Designing a minibinder for a Terrisporobacter acetyltransferase

The target is an acetyltransferase from Terrisporobacter, or possibly one domain of it: MKNIVIIGAGGLAREVQHVIEKINHKNNQWNLIGFIDENLDNKGNLLNGDKIIGNFDDLAQNIINQELYYVCAIGNTKIKKRLVKQAKENNLKPATLVDPDIFISKSVSINEGSVIYGNTNLTTNIDIGKHVIINPGCTIGHDVVVEDYAIVLPGARVSGNVTIGECSTIGASSTVIQNLIVGKNSFVGAGAVVTKNIDESVTVVGCPARPIGFNKQM

The starting minibinder is: SERFERFLERFSAMSSEERSRVMARIRDGIRERARAAGDPERAEGADAFYESFAIEQPVADELGMNDDVLPYLSVAQDVFGVTDEDLEAAARS

A model of the two together, with the target as the first chain:
């Protein structure tokens, strides 16, 4: 059994906790040590019976000199990158978590730190990068590339031959039609229908999706 | 910023009704500034931005994933120039 900690203590963290519970119900693989929360006011509180340990210094006091895995359950990409760097500095190993009810083809690659939630269809020849989150209810078409730190929100439809750029967010119930590139650090609003390539660092909304401005560079 | 990160935590903890009120006030502030600048396209963008949030929030609520709405605060700042002070003011009213 492998030791794991969840970085974050919000809704995403409880969703990761839920995926771990599902994995363990099928085959007991993970010992959830607890949650890391930089807000020390929450230290010692319980989330569904599992303890908020505190920050990384508090975690160090609880380590028993065993290999420790983590998943970063933070939705803000800039904050997530900072915390992933900090986890590496503390010798934590990134886990990859996949809802046990999902069929994963041998042609699908899922890299370290990523979480794939249930009720999501991945087809063939898909490359999921590092620290990616694929929320429940998504469809990911053939030959899709989801680059590092991208977030695909619930119910999104990503058609075939799409590239989702690094650090981009695909909003809930949105659609990206086939053969498009969503540039890095871009935001596709919920319910949008993307019909053209999206430049980097752009926010688009609506059907058809239109730019409403530029995001701050990462 | 530390102020922004604390606001994210506060916003995530609000009820759905409170979050909708805060976002509507943010949209209204963006609209007002866009009108003053003679930029109707930016005002239209503010409306589309709010409508996108209004789609995201019920999905997030149903799944218990309140953090899914947090990117909209980043968009408010990055795209529309909403300051930390503006965010805090919207939450007080």
């Amino acid at each position: 059994m492998k030791n794991i900690v969840i970085i974050g203590a919000g809704g995403l963290a409880r969703e990761v906790q839920h995926v771990i519970e599902k994995i363990n119900h099928k085959n007991n693989q993970w010992n959830l040590i607890g949650f890391i929360d930089e807000n020390l006011d929450n230290k010692g509180n319980l989330l569904n019976g599992d303890k908020i340990i505190g920050n990384f210094d508090d975690l160090a006091q609880n380590i028993i000199n065993q290999e420790l895995y983590y998943v970063c359950a933070i939705g803000n990409t800039k904050i997530k990158k900072r915390l992933v760097k900090q986890a590496k500095e503390n010798n934590l190993k990134p886990a990859t978590l996949v809802d046990p009810d999902i069929f994963i083809s041998k042609s699908v690659s899922i890299n370290e730190g990523s979480v794939i939630y249930g009720n999501t269809n991945l087809t063939t020849n898909i490359d999921i990068g590092k620290h990616v989150i694929i929320n429940p209810g998504c469809t990911i078409g053939h030959d899709v590339v989801v680059e590092d730190y991208a977030i695909v929100l619930p119910g999104a439809r990503v058609s075939g031959n799409v590239t989702i750029g690094e650090c981009s967010t695909i909003g809930a119930s949105s659609t990206v039609i086939q053969n498009l590139i969503v540039g890095k650090n871009s935001f596709v609003g919920a319910g949008a229908v993307v019909t053209k390539n999206i430049d980097e660092s752009v926010t688009v909304v609506g059907c058809p999706a239109r730019p409403i401005g530029f995001n701050k560079q990462m | 910023s530390e102020r922004f990160e604390r606001f994210l935590e506060r916003f995530s903890a609000m009820s759905s009704e409170e979050r909708s009120r805060v976002m509507a006030r943010i949209r209204d502030g963006i609209r007002e500034r866009a009108r003053a600048a003679g930029d109707p396209e930016r005002a239209e963008g503010a409306d589309a931005f709010y409508e996108s949030f209004a789609i995201e929030q019920p999905v997030a609520d149903e799944l218990g994933m309140n953090d899914d709405v947090l990117p909209y605060l980043s968009v408010a700042q990055d795209v529309f120039g909403v300051t930390d002070e503006d965010l805090e003011a919207a939450a007080r009213s």

All structures and binding effects described here are computed, and none comes from an experiment.

What happens when binder Val79 changes to Met and Phe80 to Met? In the starting design, which serves as the incumbent, these helix 4 residues rest against target Gly213 and Ile212, respectively.

Prediction: The mutant underperforms in silico. Met79 shifts to target Ser201 and Val202, while Met80 only grazes Gly213. Flexible methionines may fit this strand less snugly than the original pair.

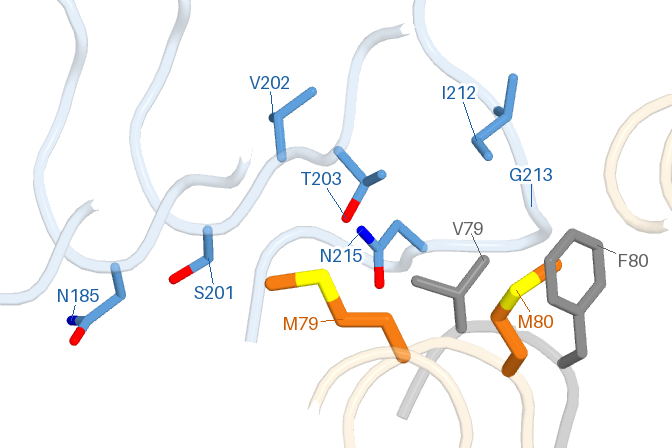
Val79 to Met and Phe80 to Met near target Ser201, Val202, Ile212 and Gly213, with old side chains gray, new ones orange and target residues blue. These views use one predicted model apiece and draw its polar contacts as dashes; some don't hold up in repeat predictions, and the text doesn't count them.

How does the binder take Pro71 to Phe with Tyr72 to Trp? Both original helix 4 residues lie against target Phe187, and Tyr72 hydrogen-bonds to the backbone of target Ala190.

Prediction: The pair is strongly deleterious, and the mutant cannot be placed reliably on the target. Larger rings may crowd Phe187, and tryptophan lacks tyrosine's hydroxyl.

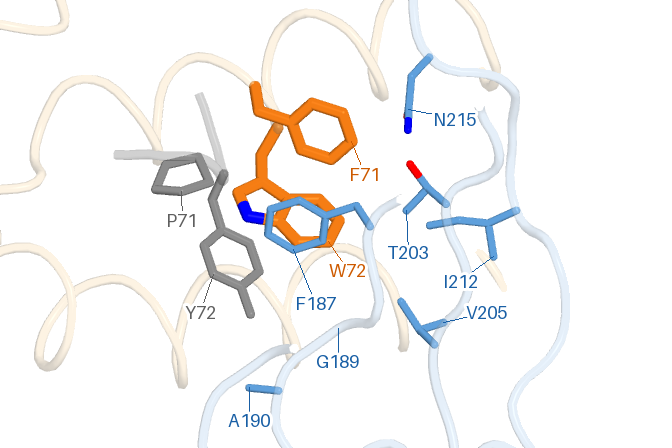
Pro71 to Phe and Tyr72 to Trp near target Phe187 and Ala190.

What about Phe4 to Thr and Ile55 to Tyr? Binder Phe4, in helix 1, brushes target Asn76, while Ile55, in helix 3, sits against target Ala190 and Gly191.

Prediction: This mutant is inferior by the score, and its placement is uncertain. A rigid ring may fit poorly at 55, or losing Phe4 may loosen the binder's own fold.

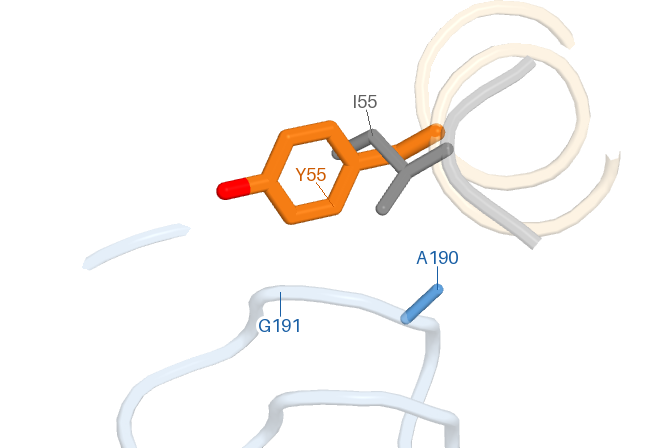
Ile55 to Tyr beside target Ala190 and Gly191.

What follows from Phe49 to Glu and Asp78 to Asn? Binder Phe49, in helix 3, makes slight contact with target Ile212, and Asp78, in helix 4, leans on target Asn215 and Lys216.

Prediction: It underperforms badly in silico and yields no dependable binding geometry. Putting a charge near oily Ile212 and removing one beside positive Lys216 could each be costly.

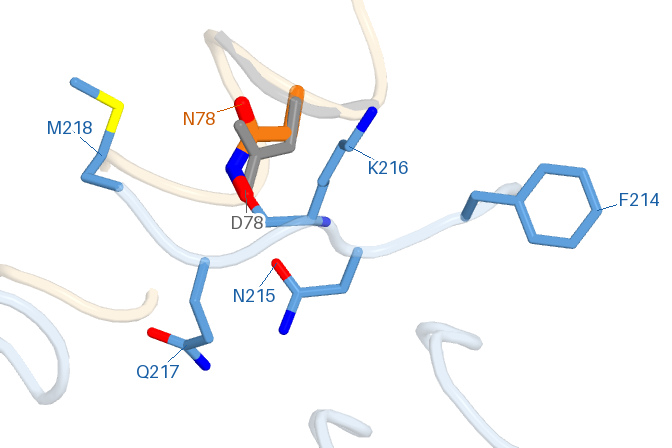
Asp78 to Asn near target Asn215 and Lys216.

How does Leu63 to His fare alongside Pro71 to Phe? Binder Leu63, in helix 3, covers target Pro154, and Pro71 meets target Phe187.

Prediction: It is far inferior by the score, with no trustworthy docking arrangement. Both mutants carrying Phe71 fare this way, which casts suspicion on bulk there, although the change is never tested alone.

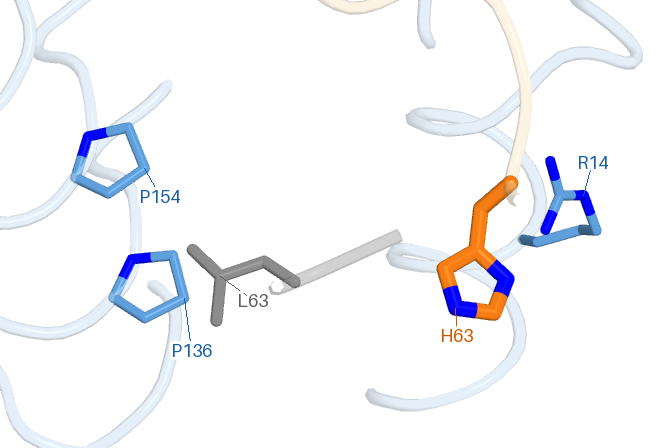
Leu63 to His, with the mutant laid onto the earlier design's pose, near target Pro136 and Pro154.

What is the effect of Leu8 to Asp and Gly45 to Ala? Binder Leu8, in helix 1, skims target Asn76 and Ile79, while Gly45, in helix 3, hardly reaches target Ile212.

Prediction: The mutant outperforms the incumbent in silico and replaces it. Ala45 settles against Ile212, Asp8 has no lasting target contact, and binder Ser74 loses its hydrogen bond to target Asn76. Alanine's methyl group may both add nonpolar contact and steady the helix, though Asp8 could also contribute.

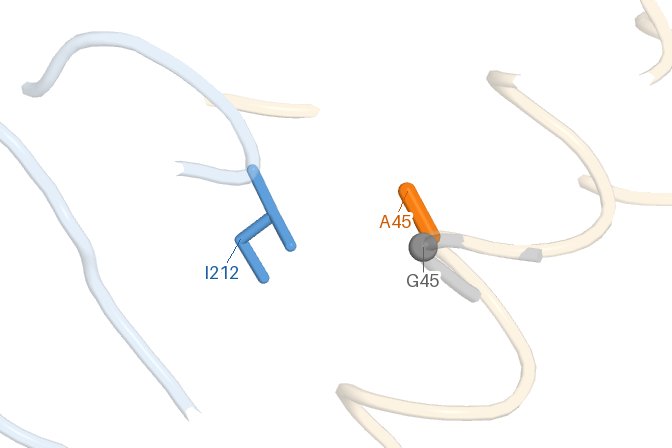
Gly45 to Ala beside target Ile212.

What comes of Glu56 to Tyr and Gly64 to Met? Binder Glu56, in helix 3, lies against target Ala172 and Ala190 and hydrogen-bonds to the Ala172 backbone. Gly64, in a loop, just grazes target Gly11 and Arg14.

Prediction: The combination is deleterious. Tyr56 only brushes target Leu153, Ala172 and Ala190, and Met64 finds no stable partner. The ring may be too bulky to settle here, or the loop may need glycine's flexibility.

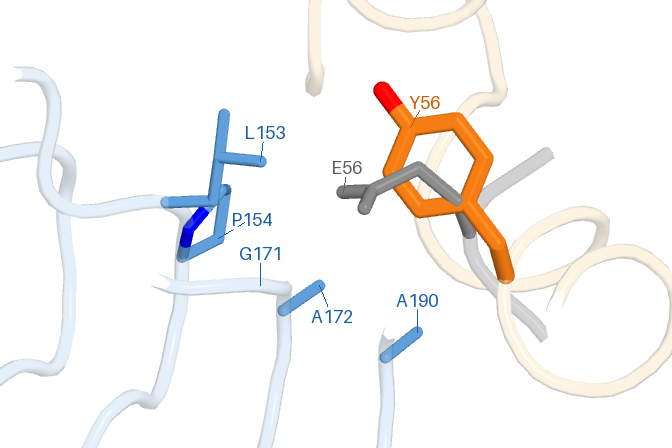
Glu56 to Tyr near target Leu153, Ala172 and Ala190.

What if Glu9 changes to Gln and Val79 to Gln? Binder Glu9, in helix 1, hydrogen-bonds to target Asn39 but sits near the like charge of target Asp37. Val79 rests on target Gly213.

Prediction: By the score, the mutant is much inferior. Gln9 keeps only faint contact, while Gln79 hydrogen-bonds to target Thr203 and the backbones of Ser201 and Phe214. Binder Asp78 gains a salt bridge to target Lys78 but loses its contacts with Asn215 and Lys216. The new bonds do not explain the decline, though a long side chain at 79 may disturb the seating of helix 4.

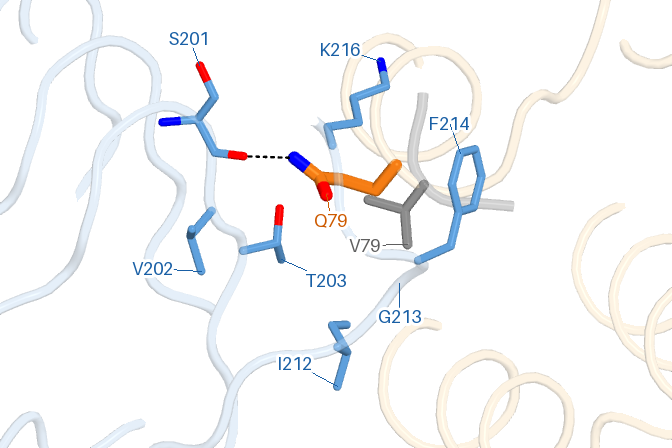
Val79 to Gln among target Ser201, Thr203, Gly213 and Phe214.

How do Glu56 to Ala and Asp68 to Ala compare with the incumbent? Binder Glu56 contacts target Ala172 and Ala190, and Asp68, in helix 4, presses on target Leu153.

Prediction: The pair is beneficial, and both changes carry forward. Ala56 only lightly touches Ala190, as Ala68 does Leu153 and Pro154. Taking carboxylates off this largely nonpolar surface may save the cost of stripping away their water, outweighing the lost hydrogen bond from Glu56.

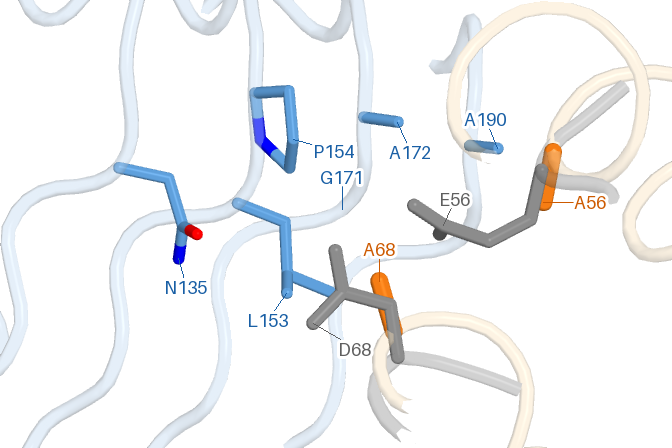
Glu56 to Ala and Asp68 to Ala near target Leu153, Pro154, Ala172 and Ala190.

What do Glu9 to His and Asp67 to Leu do? Binder Glu9 lies near negative target Asp37, and Asp67, in helix 4, touches target Leu12.

Prediction: The result is neutral, so the incumbent stays. His9 holds no steady contact, while Leu67 nestles against target Leu12, Gly75 and Leu153. Less repulsion and more nonpolar contact bring no net gain, for reasons the contacts leave unclear.

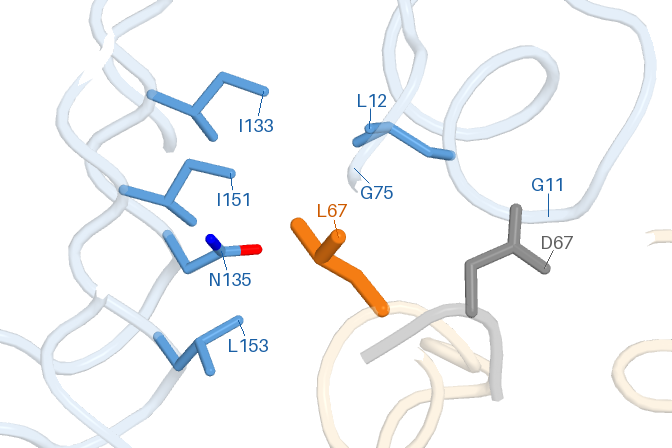
Asp67 to Leu near target Leu12, Gly75 and Leu153.

Where do Ile55 to Lys and Ser74 to Asp lead? Binder Ile55 sits on target Ala190, and Ser74, in helix 4, now only skims target Asn76.

Prediction: The mutant is superior by the score and becomes the incumbent. Lys55 keeps the Ala190 contact, probably through its hydrocarbon stem, and Asp74 hydrogen-bonds to Asn76. A carboxylate is a good acceptor for asparagine's amide, so the restored bond plausibly helps, but neither change is isolated.

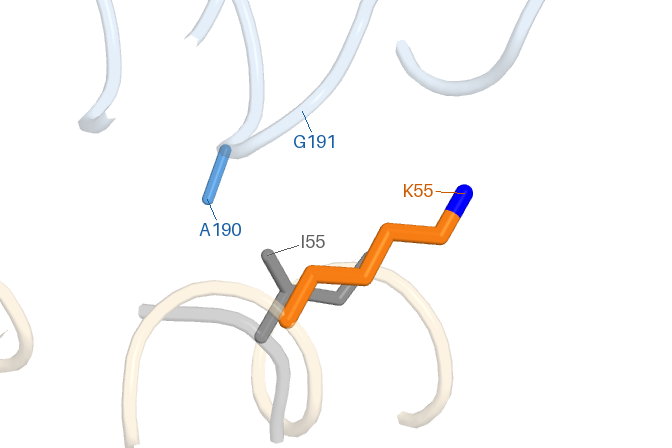
Ile55 to Lys beside target Ala190 and Gly191.

What results from Lys55 to Arg and Val75 to Tyr? Binder Lys55 meets target Ala190, while Val75, in helix 4, lies against target Phe187 and Thr203.

Prediction: It performs on a par with the incumbent in silico and is not kept. Arg55 still meets Ala190, and Tyr75 keeps Phe187 while trading Thr203 for Asn215. Binder Phe49 gains contact with target Ile212 as Phe80 loses it, and Leu63 and Asp67 also lose contacts, so gains and losses may cancel.

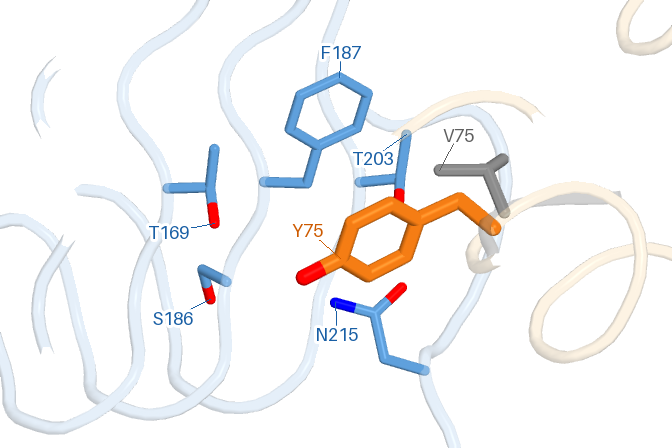
Val75 to Tyr near target Phe187, Thr203 and Asn215.

How about Ser1 to Trp with Leu63 to Val? Ser1, at the binder's tip, has no regular target partner, and Leu63 covers target Pro154.

Prediction: The changes are neutral, and neither is adopted. Trp1 reaches target Glu38, and Val63 stays on Pro154. A smaller aliphatic group seems sufficient at 63, while contact from a mobile chain end may be worth little.

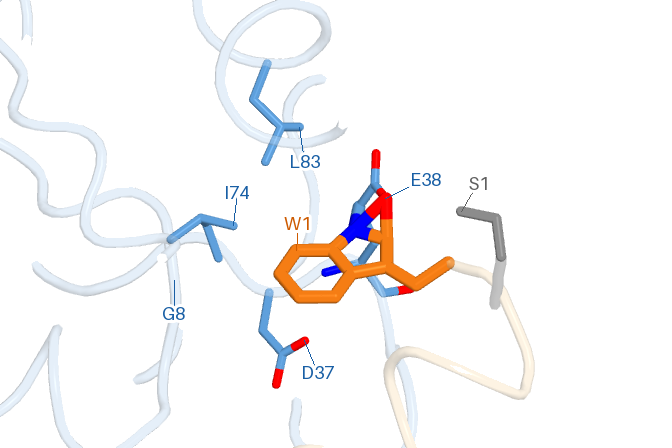
Ser1 to Trp, with the old binder laid onto the new pose, near target Asp37 and Glu38.

What do Glu5 to Lys and Asp67 to Asn bring? Binder Glu5, in helix 1, is close to the like charge of target Glu38, and Asp67 hydrogen-bonds to the backbone of target Leu12.

Prediction: The score is essentially level, and the incumbent remains. Lys5 forms a salt bridge with target Asp37, and Asn67 bonds to target Asn135 instead. Water may weaken the salt bridge, while position 67 simply swaps partners.

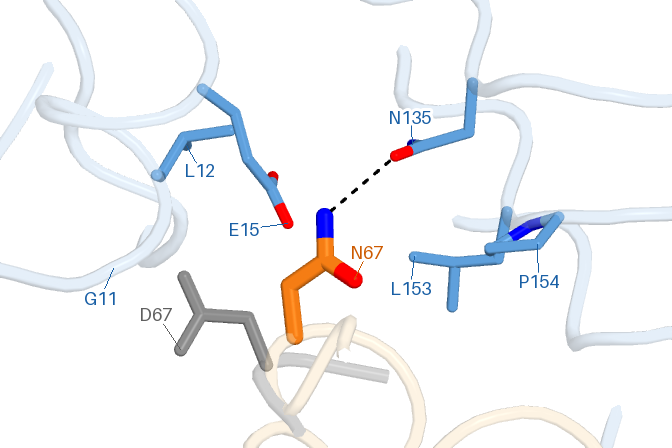
Asp67 to Asn near target Leu12 and Asn135.

What happens with Val59 to Thr and Phe80 to Leu? Binder Val59, in helix 3, sits against target Pro154 and Ala172, and Phe80 against target Ile212.

Prediction: The mutant underperforms in silico. Thr59 keeps both neighbours, but Leu80 scarcely reaches Ile212. Binder Leu63 also loses Pro154, and Asp67 its backbone bond. As with Met80, giving up the ring weakens contact with Ile212, though threonine's hydroxyl on a nonpolar patch may share the blame.

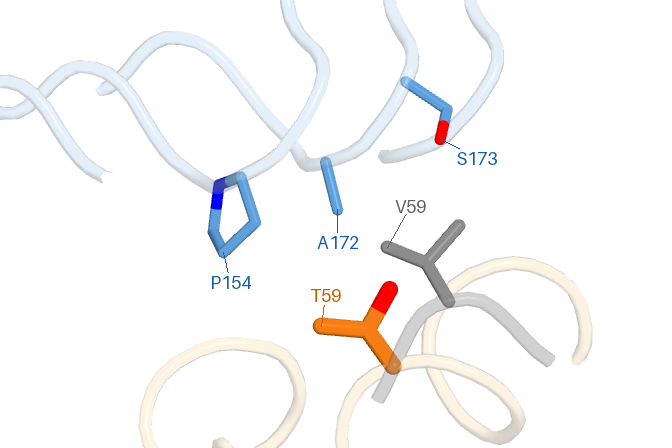
Val59 to Thr near target Pro154 and Ala172.

The best design overall carries Leu8 to Asp, Gly45 to Ala, Ile55 to Lys, Glu56 to Ala, Asp68 to Ala and Ser74 to Asp. It is far superior to the start by the score, with a confidently predicted interface: SERFERFDERFSAMSSEERSRVMARIRDGIRERARAAGDPERAEAADAFYESFAKAQPVADELGMNDAVLPYLDVAQDVFGVTDEDLEAAARS

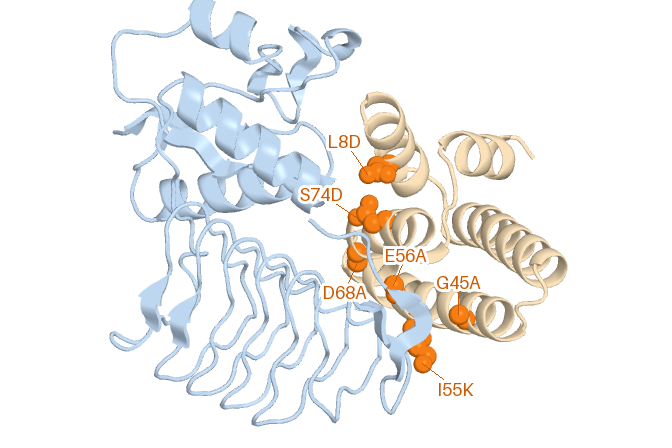
The final complex, with the target pale blue, the binder pale orange and side chains that differ from the start as orange spheres.

The predictions favor a close, mostly nonpolar fit from binder helices 3 and 4, though paired changes leave each residue's share uncertain. Pro71, Tyr72 and Val75 cover target Phe187, Ala45 and aromatic Phe80 meet Ile212, and compact Val79 lies on Gly213. Val59, an aliphatic residue at 63, Met65 and Ala68 surround target Pro154. Position 56 appears to suit a small side chain, and 55 a flexible one such as lysine or arginine.

The favored polar contacts run from binder Ser52 and Tyr72 to the target Ala190 backbone and from Asp74 to Asn76, with Asp78 beside Lys216. Changes at binder positions 1, 5, 9 and 67 bring no predicted gain in the pairs tried. The predictions argue against large rings at 55, 56 and 71, long side chains at 79, and giving up Tyr72 or the rings at 49 and 80.